A tyrosine on one of the target's helices marked the center of the site studied here, with a short loop carrying acidic residues beside it. The target was an Rrf2 family transcriptional regulator from the Terrabacteria group, possibly a single domain of that protein, and the binder was a 63-residue minibinder. All structures and effects described here were computed rather than measured, with each predicted complex scored at its interface.

Target sequence: MATKSQFAVAIHILTLLSLAADEAITSEYIGGSVNTNPVFIRRILGMLSRAGLVTSQPGVGGGWRLVREPTSISLLDVYRAIEDDRLLSLPHSTPNPDCLIGRNIQRTLTVYFGEAERAFEQALAQQTIAQVLETASEDTYSQKR

Starting binder sequence: DNRDFHRRIFRLMVEIRRYYRLIKRLERNGEEDSPRYRRLLERREELRAEFREVMAELRAENQ

Computed backbone of the complex, before any changes:
Amino acid sequence: MATKSQFAVAIHILTLLSLAADEAITSEYIGGSVNTNPVFIRRILGMLSRAGLVTSQPGVGGGWRLVREPTSISLLDVYRAIEDDRLLSLPHSTPNPDCLIGRNIQRTLTVYFGEAERAFEQALAQQTIAQVLETASEDTYSQKR
Amino acid sequence: DNRDFHRRIFRLMVEIRRYYRLIKRLERNGEEDSPRYRRLLERREELRAEFREVMAELRAENQ
Repeated sequence: MATKSQFAVAIHILTLLSLAADEAITSEYIGGSVNTNPVFIRRILGMLSRAGLVTSQPGVGGGWRLVREPTSISLLDVYRAIEDDRLLSLPHSTPNPDCLIGRNIQRTLTVYFGEAERAFEQALAQQTIAQVLETASEDTYSQKR
Repeated sequence: DNRDFHRRIFRLMVEIRRYYRLIKRLERNGEEDSPRYRRLLERREELRAEFREVMAELRAENQ
């Protein structure tokens, strides 16, 4: 399971890169926007780079940019880039097979967890970074526009 | 202050993106030879230069 904030921070980063279009943005700007530890930001950028979602550019005007169009990056793609573990896990120990509940509970939960995980993945697959940018750019909150 | 840098960077990104869309629209319409297309490219490059300057200022401020 990713840390509680890694997925959200990854989406935030990709949304900033989407807004920047063909400009590179620096980890300094990203860190200021997310308002968190620069080491944590660079770790997330590394994960996104290994997943083929971002790339770094050296030199003057350097920084980070998207590799793919924001319309082609689903939230599920981002989740897969950050998350190594299953969403819902069974205990490591095997329940007591001499208990009727014990011998049946894990395969019962596997069905229910599978249904929940599929619904979770379907929801994330329907949203893209482009859509996040569009929604987040709307001036409908307390900022009064 | 960093809040001012962020607001300015955000506005520059929005403007640069707007010009990018306008330029792409003209390219789709085959209007790359027009004076309007050249002016949009020039203005976008001015905005990009300003963006890079403000980005560099933010980096320096945080060192």

In the starting model, the binder's first helix lay against target Leu19, Ala20 and the central Tyr29. Its second helix ran past target Asp22, Glu23, Ile25, Thr26 and Glu28 and also reached Tyr29. Each variant was built from, and compared with, the current lead, which was initially the starting design. All mutations were in the binder.

R48Y replaced a second-helix arginine that packed against target Glu23 and formed a salt bridge with it. The score was essentially unchanged, and the starting design remained the current lead. Tyr48 hydrogen-bonded to the backbone of target Leu19 and touched Ala20, Ala21 and Glu23, while the binder shifted and its His6 lost contact with target Tyr29 and Gly32. The gains and losses may have cancelled.

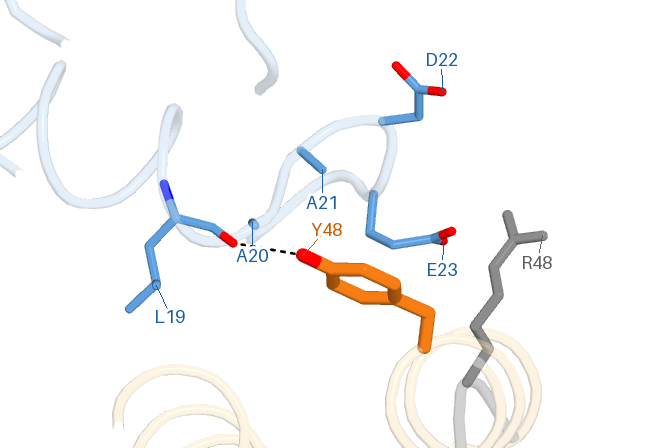
R48Y near target Leu19 to Glu23, with the old side chain in gray, the new one in orange and target residues in blue. Dashes in these pictures mark polar contacts in a single prediction; the description keeps to bonds found in a majority of the models.

I9K changed a first-helix isoleucine that rested on target Tyr29. Predicted affinity fell sharply. The complex could not be modelled with confidence, plausibly because a charged, flexible lysine was a poor substitute for a hydrophobic side chain against the aromatic ring.

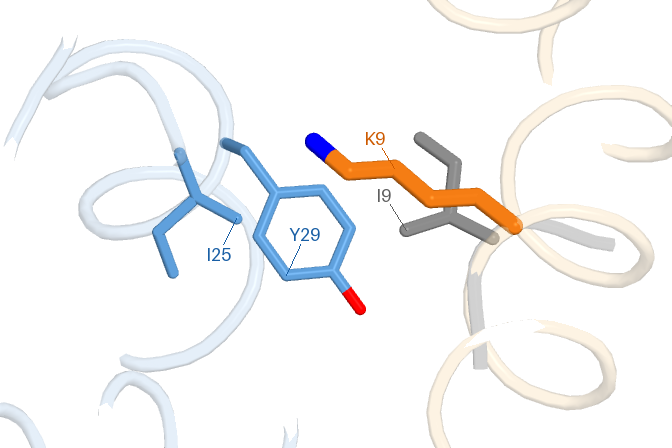
I9K beside target Ile25 and Tyr29.

R48W put tryptophan in place of the arginine paired with target Glu23. This variant scored below the current lead and had no reliable pose. Because tyrosine had been tolerated, the missing charge alone seemed an insufficient explanation. The larger indole may have fitted poorly against the loop.

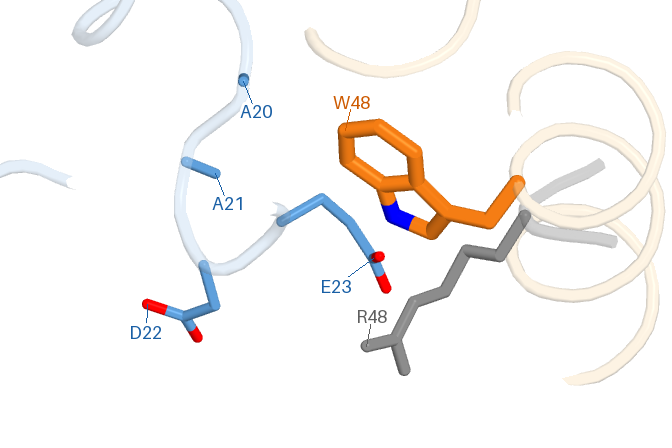
R48W beside target Ala20 to Glu23.

M13Y+R17V+R48H altered the methionine touching target Leu19, Ala20 and Tyr29, the arginine touching Leu19 and Leu133, and the Glu23 partner. The combination was predicted to bind much worse, and its placement was uncertain. Tyrosine might have crowded the hydrophobic patch, but no single mutation could be held responsible.

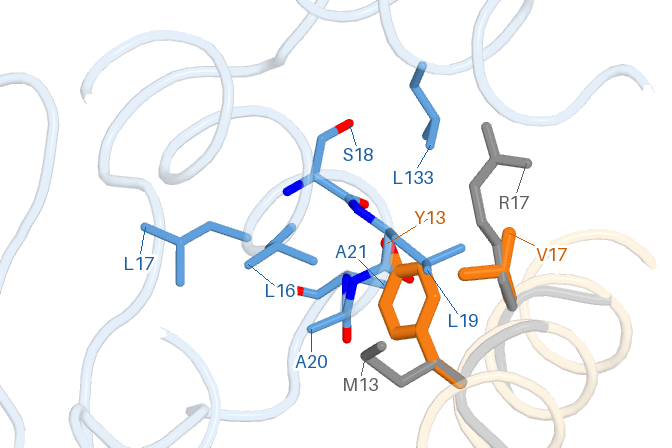
M13Y and R17V, overlaid on the earlier design's pose, with target Leu16 to Ala21 and Leu133.

In H6R+F51H+R52D, the original histidine lay on target Tyr29 and Gly32, the phenylalanine on Glu23 and Ile25, and the arginine formed a salt bridge with Glu23. The modelled interface deteriorated severely, leaving no dependable pose. Aspartate near target Glu23 could have been repulsive, although its effect was not separated from the others.

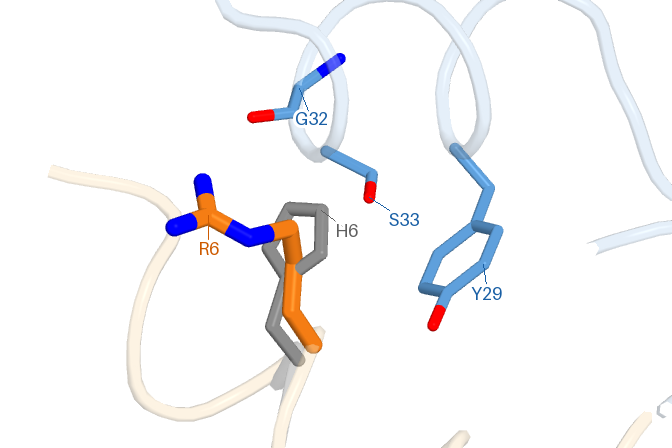
H6R, overlaid on the earlier design's pose, with target Tyr29, Gly32 and Ser33.

F51T on its own replaced the ring that covered target Glu23 and Ile25. It was inferior by the score, and the binder could not be placed confidently. Threonine is short, polar and unfavorable in helices, so it may have supported this contact poorly.

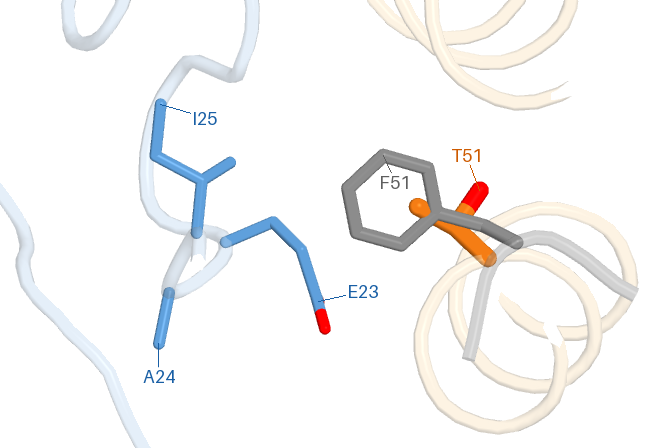
F51T beside target Glu23, Ala24 and Ile25.

M55Q changed a second-helix methionine packed against target Ile25, Thr26 and Tyr29. Predicted affinity rose, and the variant became the current lead. Gln55 still touched Ile25 and Thr26, and it added hydrogen bonds to the backbone of target Ala24 and Thr26 and to the Thr26 side chain. An amide of about methionine's length probably suited the loop's exposed polar groups. Elsewhere, binder Ile16 reached target Glu23 and binder Arg17 hydrogen-bonded to the target Ser18 backbone, while binder Arg52 lost its salt bridge to Glu23.

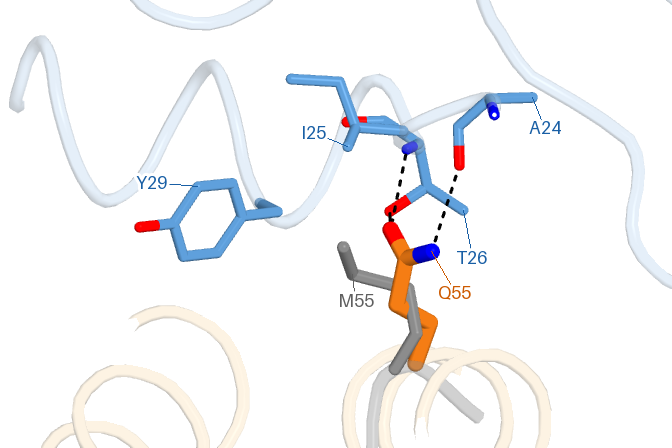
M55Q with target Ala24, Ile25, Thr26 and Tyr29.

F51R substituted arginine for the phenylalanine over target Glu23 and Ile25. The variant was predicted to bind worse, even though Arg51 formed salt bridges with target Asp22 and Glu23, and binder Arg17 and Arg21 paired with target Glu134. Position 51 gave up its packing, the new Ile16 contact and Ser18 hydrogen bond disappeared, and binder Arg44 released Asp22. Exposed charge pairs apparently did not make up for these losses.

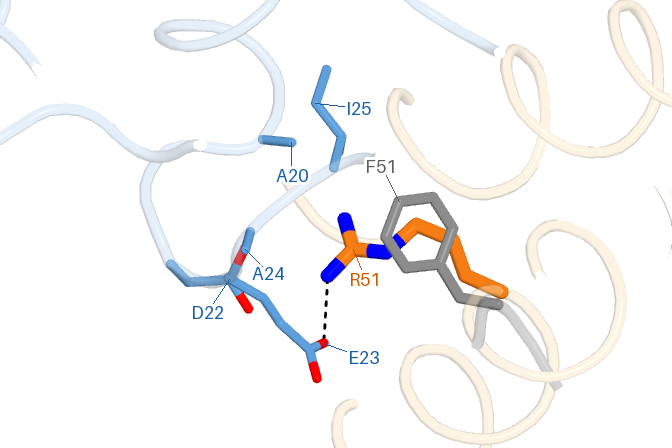
F51R with target Ala20 and Asp22 to Ile25.

N62S shortened an asparagine near the binder's C terminus that only grazed target Glu28. Predicted affinity held steady, and the mutation was not kept. Serine made equally marginal contact, consistent with a position at the edge of the site.

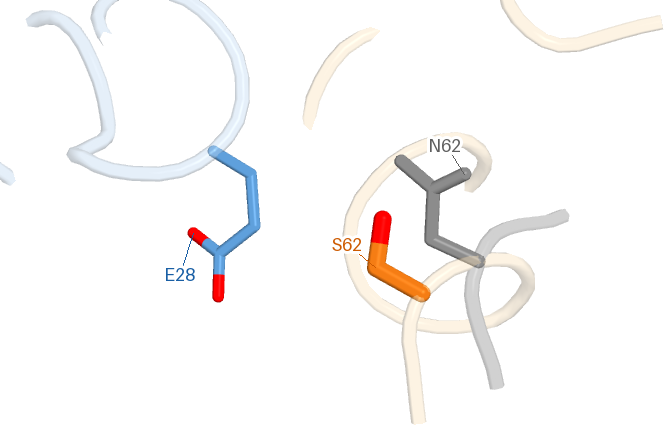
N62S near target Glu28.

Y20H replaced a first-helix tyrosine in faint contact with target Asp22. The variant scored about level with the current lead and was set aside. His20 also just brushed Asp22. The salt bridge from binder Arg44 to Asp22 was lost, suggesting that it contributed little.

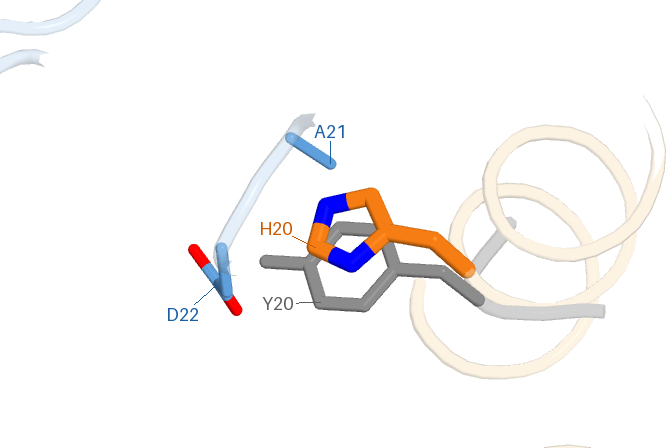
Y20H near target Ala21 and Asp22.

H6Q+M13L+R44K changed the histidine on target Tyr29 and Gly32, the methionine on Leu19, Ala20 and Tyr29, and an arginine then paired with Asp22 and Glu23. The modelled interface improved, and all three mutations were carried forward. Gln6 retained the histidine's packing and hydrogen-bonded to the backbone of target Tyr29 and Ser33. Leu13 kept the methionine's partners and also reached target Ile25, whereas Lys44 paired only with Asp22. Both the hydrogen bonds and the fuller packing could have helped, but this variant did not distinguish them.

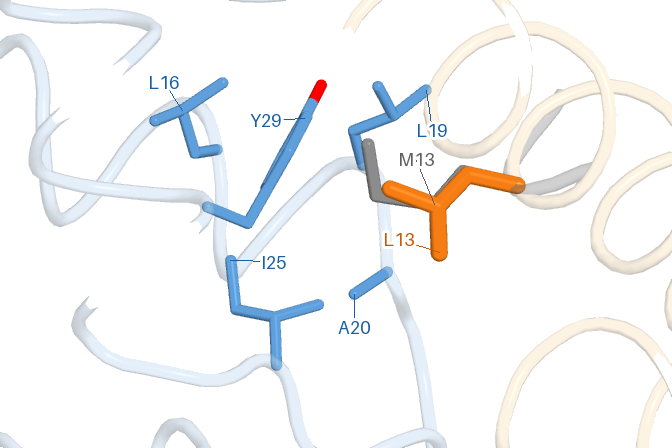
M13L among target Leu16, Leu19, Ala20, Ile25 and Tyr29.

L13Q placed an amide where leucine contacted target Leu19, Ala20, Ile25 and Tyr29. It scored far below the current lead. Gln13 hydrogen-bonded to Tyr29 and to the backbone of target Leu16, but no longer touched Ala20 or Ile25. Those bonds probably could not repay the cost of burying a polar group in a hydrophobic patch.

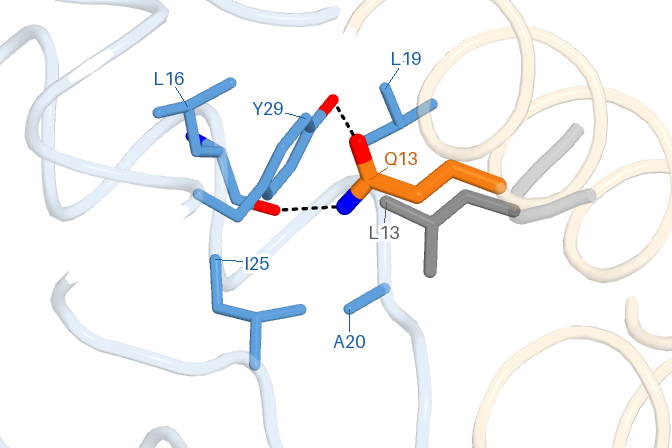
L13Q among target Leu16, Leu19, Ala20, Ile25 and Tyr29.

F51L exchanged the phenylalanine on target Glu23 and Ile25 for leucine. The result was superior by the score and became the current lead. Leu51 touched only Glu23, and binder Lys44 gained a salt bridge to that same residue. The contacts did not fully explain the gain. Taken with the threonine and arginine variants, it suggested that the position suited a medium-sized hydrophobic side chain.

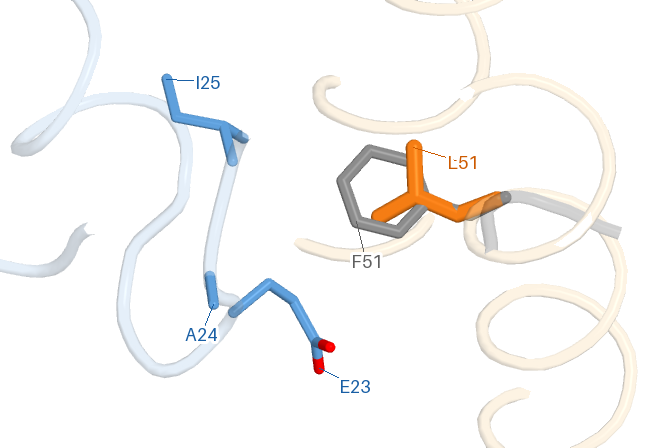
F51L beside target Glu23, Ala24 and Ile25.

Q6H restored histidine where glutamine packed on target Tyr29 and Gly32 and hydrogen-bonded to the Tyr29 and Ser33 backbone. Predicted affinity fell, so glutamine was retained. His6 preserved the packing but not the hydrogen bonds. This reversion isolated a benefit of Gln6, most likely from its flexible amide reaching the target's main chain.

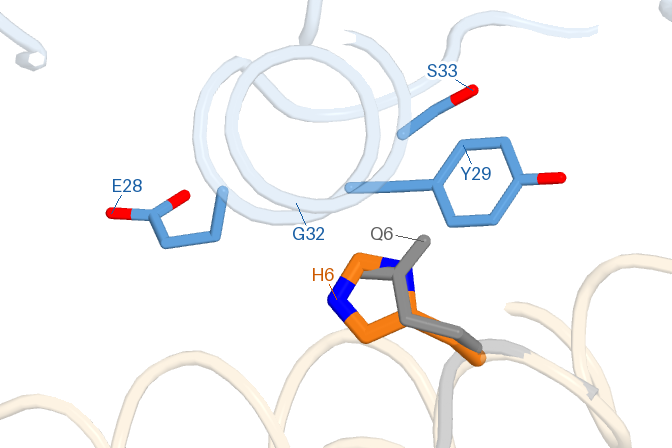
Q6H with target Glu28, Tyr29, Gly32 and Ser33.

R59Y replaced a second-helix arginine that lay against target Glu28 and formed a salt bridge with it. The modelled interface was neither better nor worse, and arginine stayed. Tyr59 still packed on Glu28, implying that the charge pair was dispensable.

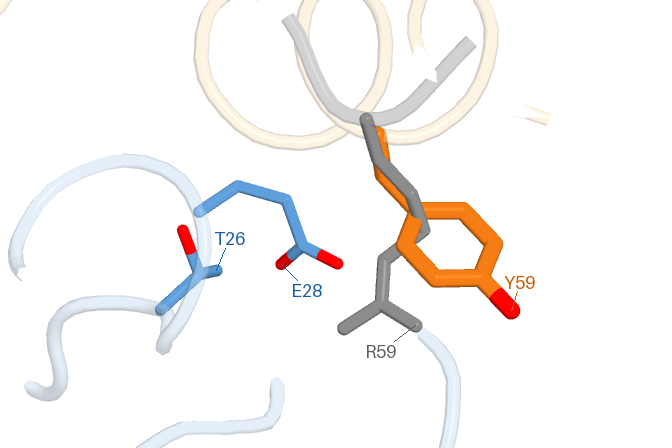
R59Y near target Thr26 and Glu28.

F10Y+R11V+R48E altered a phenylalanine on target Leu19, an arginine without a stable target contact, and the arginine paired with Glu23. The variant was greatly inferior by the score and yielded no trustworthy pose. Glutamate facing target Glu23 was a plausible cause, as was a hydroxyl beside Leu19, but neither was tested alone.

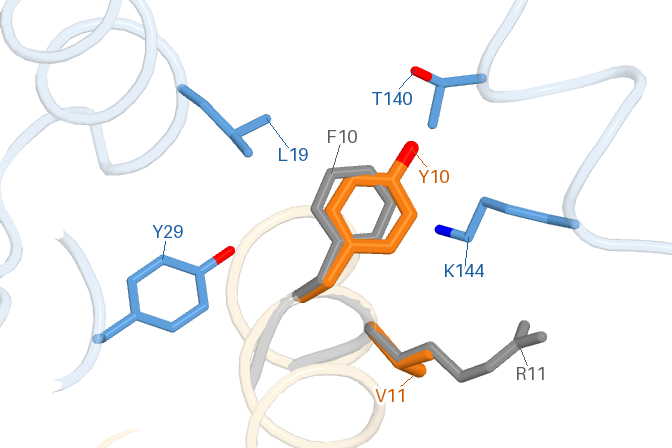
F10Y and R11V, overlaid on the earlier design's pose, with target Leu19, Tyr29, Thr140 and Lys144.

Y20S truncated the binder tyrosine, which by then packed against target Ala21 and Asp22. This variant was predicted to bind better and became the current lead. Ser20 made no persistent target contact, binder Lys44 lost its salt bridges to Asp22 and Glu23, and binder Arg17 left target Leu19. These losses did not account for the gain. Since histidine had been neutral, removing the ring altogether may have let the loop settle more comfortably.

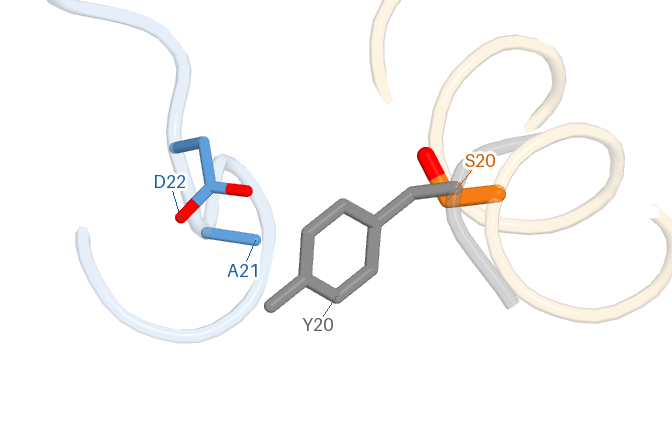
Y20S near target Ala21 and Asp22.

R59A removed a long side chain that now packed on target Glu28 without a salt bridge. The score showed no appreciable change, and the mutation was not adopted. Ala59 still touched Glu28, which, as with tyrosine, suggested that side-chain identity mattered little here.

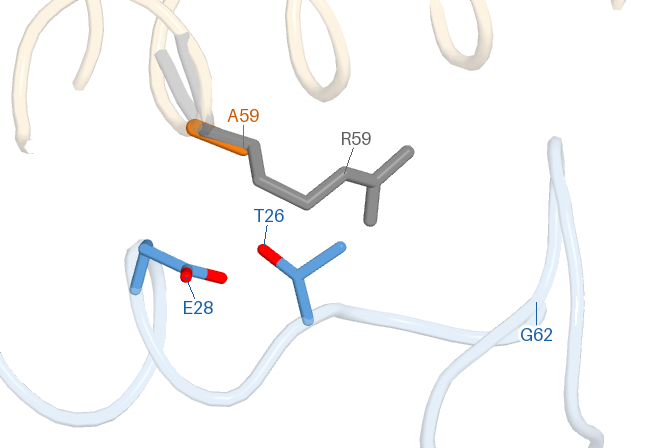
R59A with target Thr26, Glu28 and Gly62.

The best design overall carried H6Q+M13L+Y20S+R44K+F51L+M55Q. It scored far above the starting design, and its interface was predicted with confidence.

Final binder sequence: DNRDFQRRIFRLLVEIRRYSRLIKRLERNGEEDSPRYRRLLERKEELRAELREVQAELRAENQ

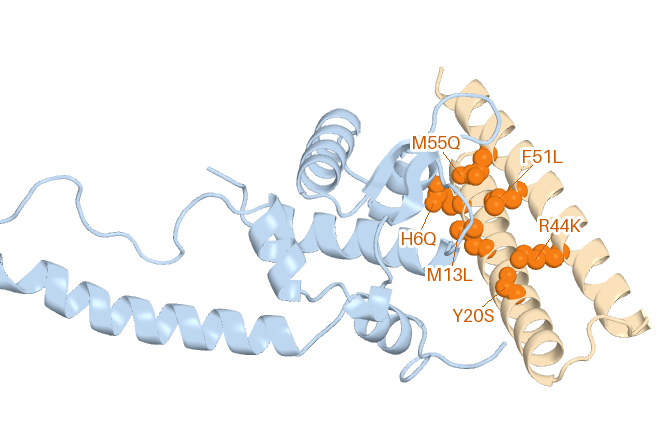
The final complex, with the target in pale blue, the binder in pale orange and side chains differing from the start as orange spheres.

The predictions favored a binder with a hydrophobic center flanked by neutral hydrogen-bonding side chains. Binder Ile9, Phe10, Leu13 and Leu58 together covered the patch formed by target Leu19, Ala20, Ile25 and Tyr29. On either side, glutamine was preferred at position 6, for the target backbone at Tyr29 and Ser33, and at position 55, for Ala24 and Thr26. Against the target's acidic loop, the models favored leucine at binder position 51, a small serine at 20, and arginine at 48, where tyrosine did about as well. Positions 59 and 62, near target Glu28, tolerated the substitutions tried.

The changes to avoid, by these predictions, were lysine at binder position 9, glutamine at 13, tryptophan at 48, and threonine or arginine at 51. Acidic residues facing target Glu23 were also suspect, though they were tested only in combinations. Extra salt bridges were an unreliable guide, and hydrogen bonds appeared to help when they left the central hydrophobic packing intact.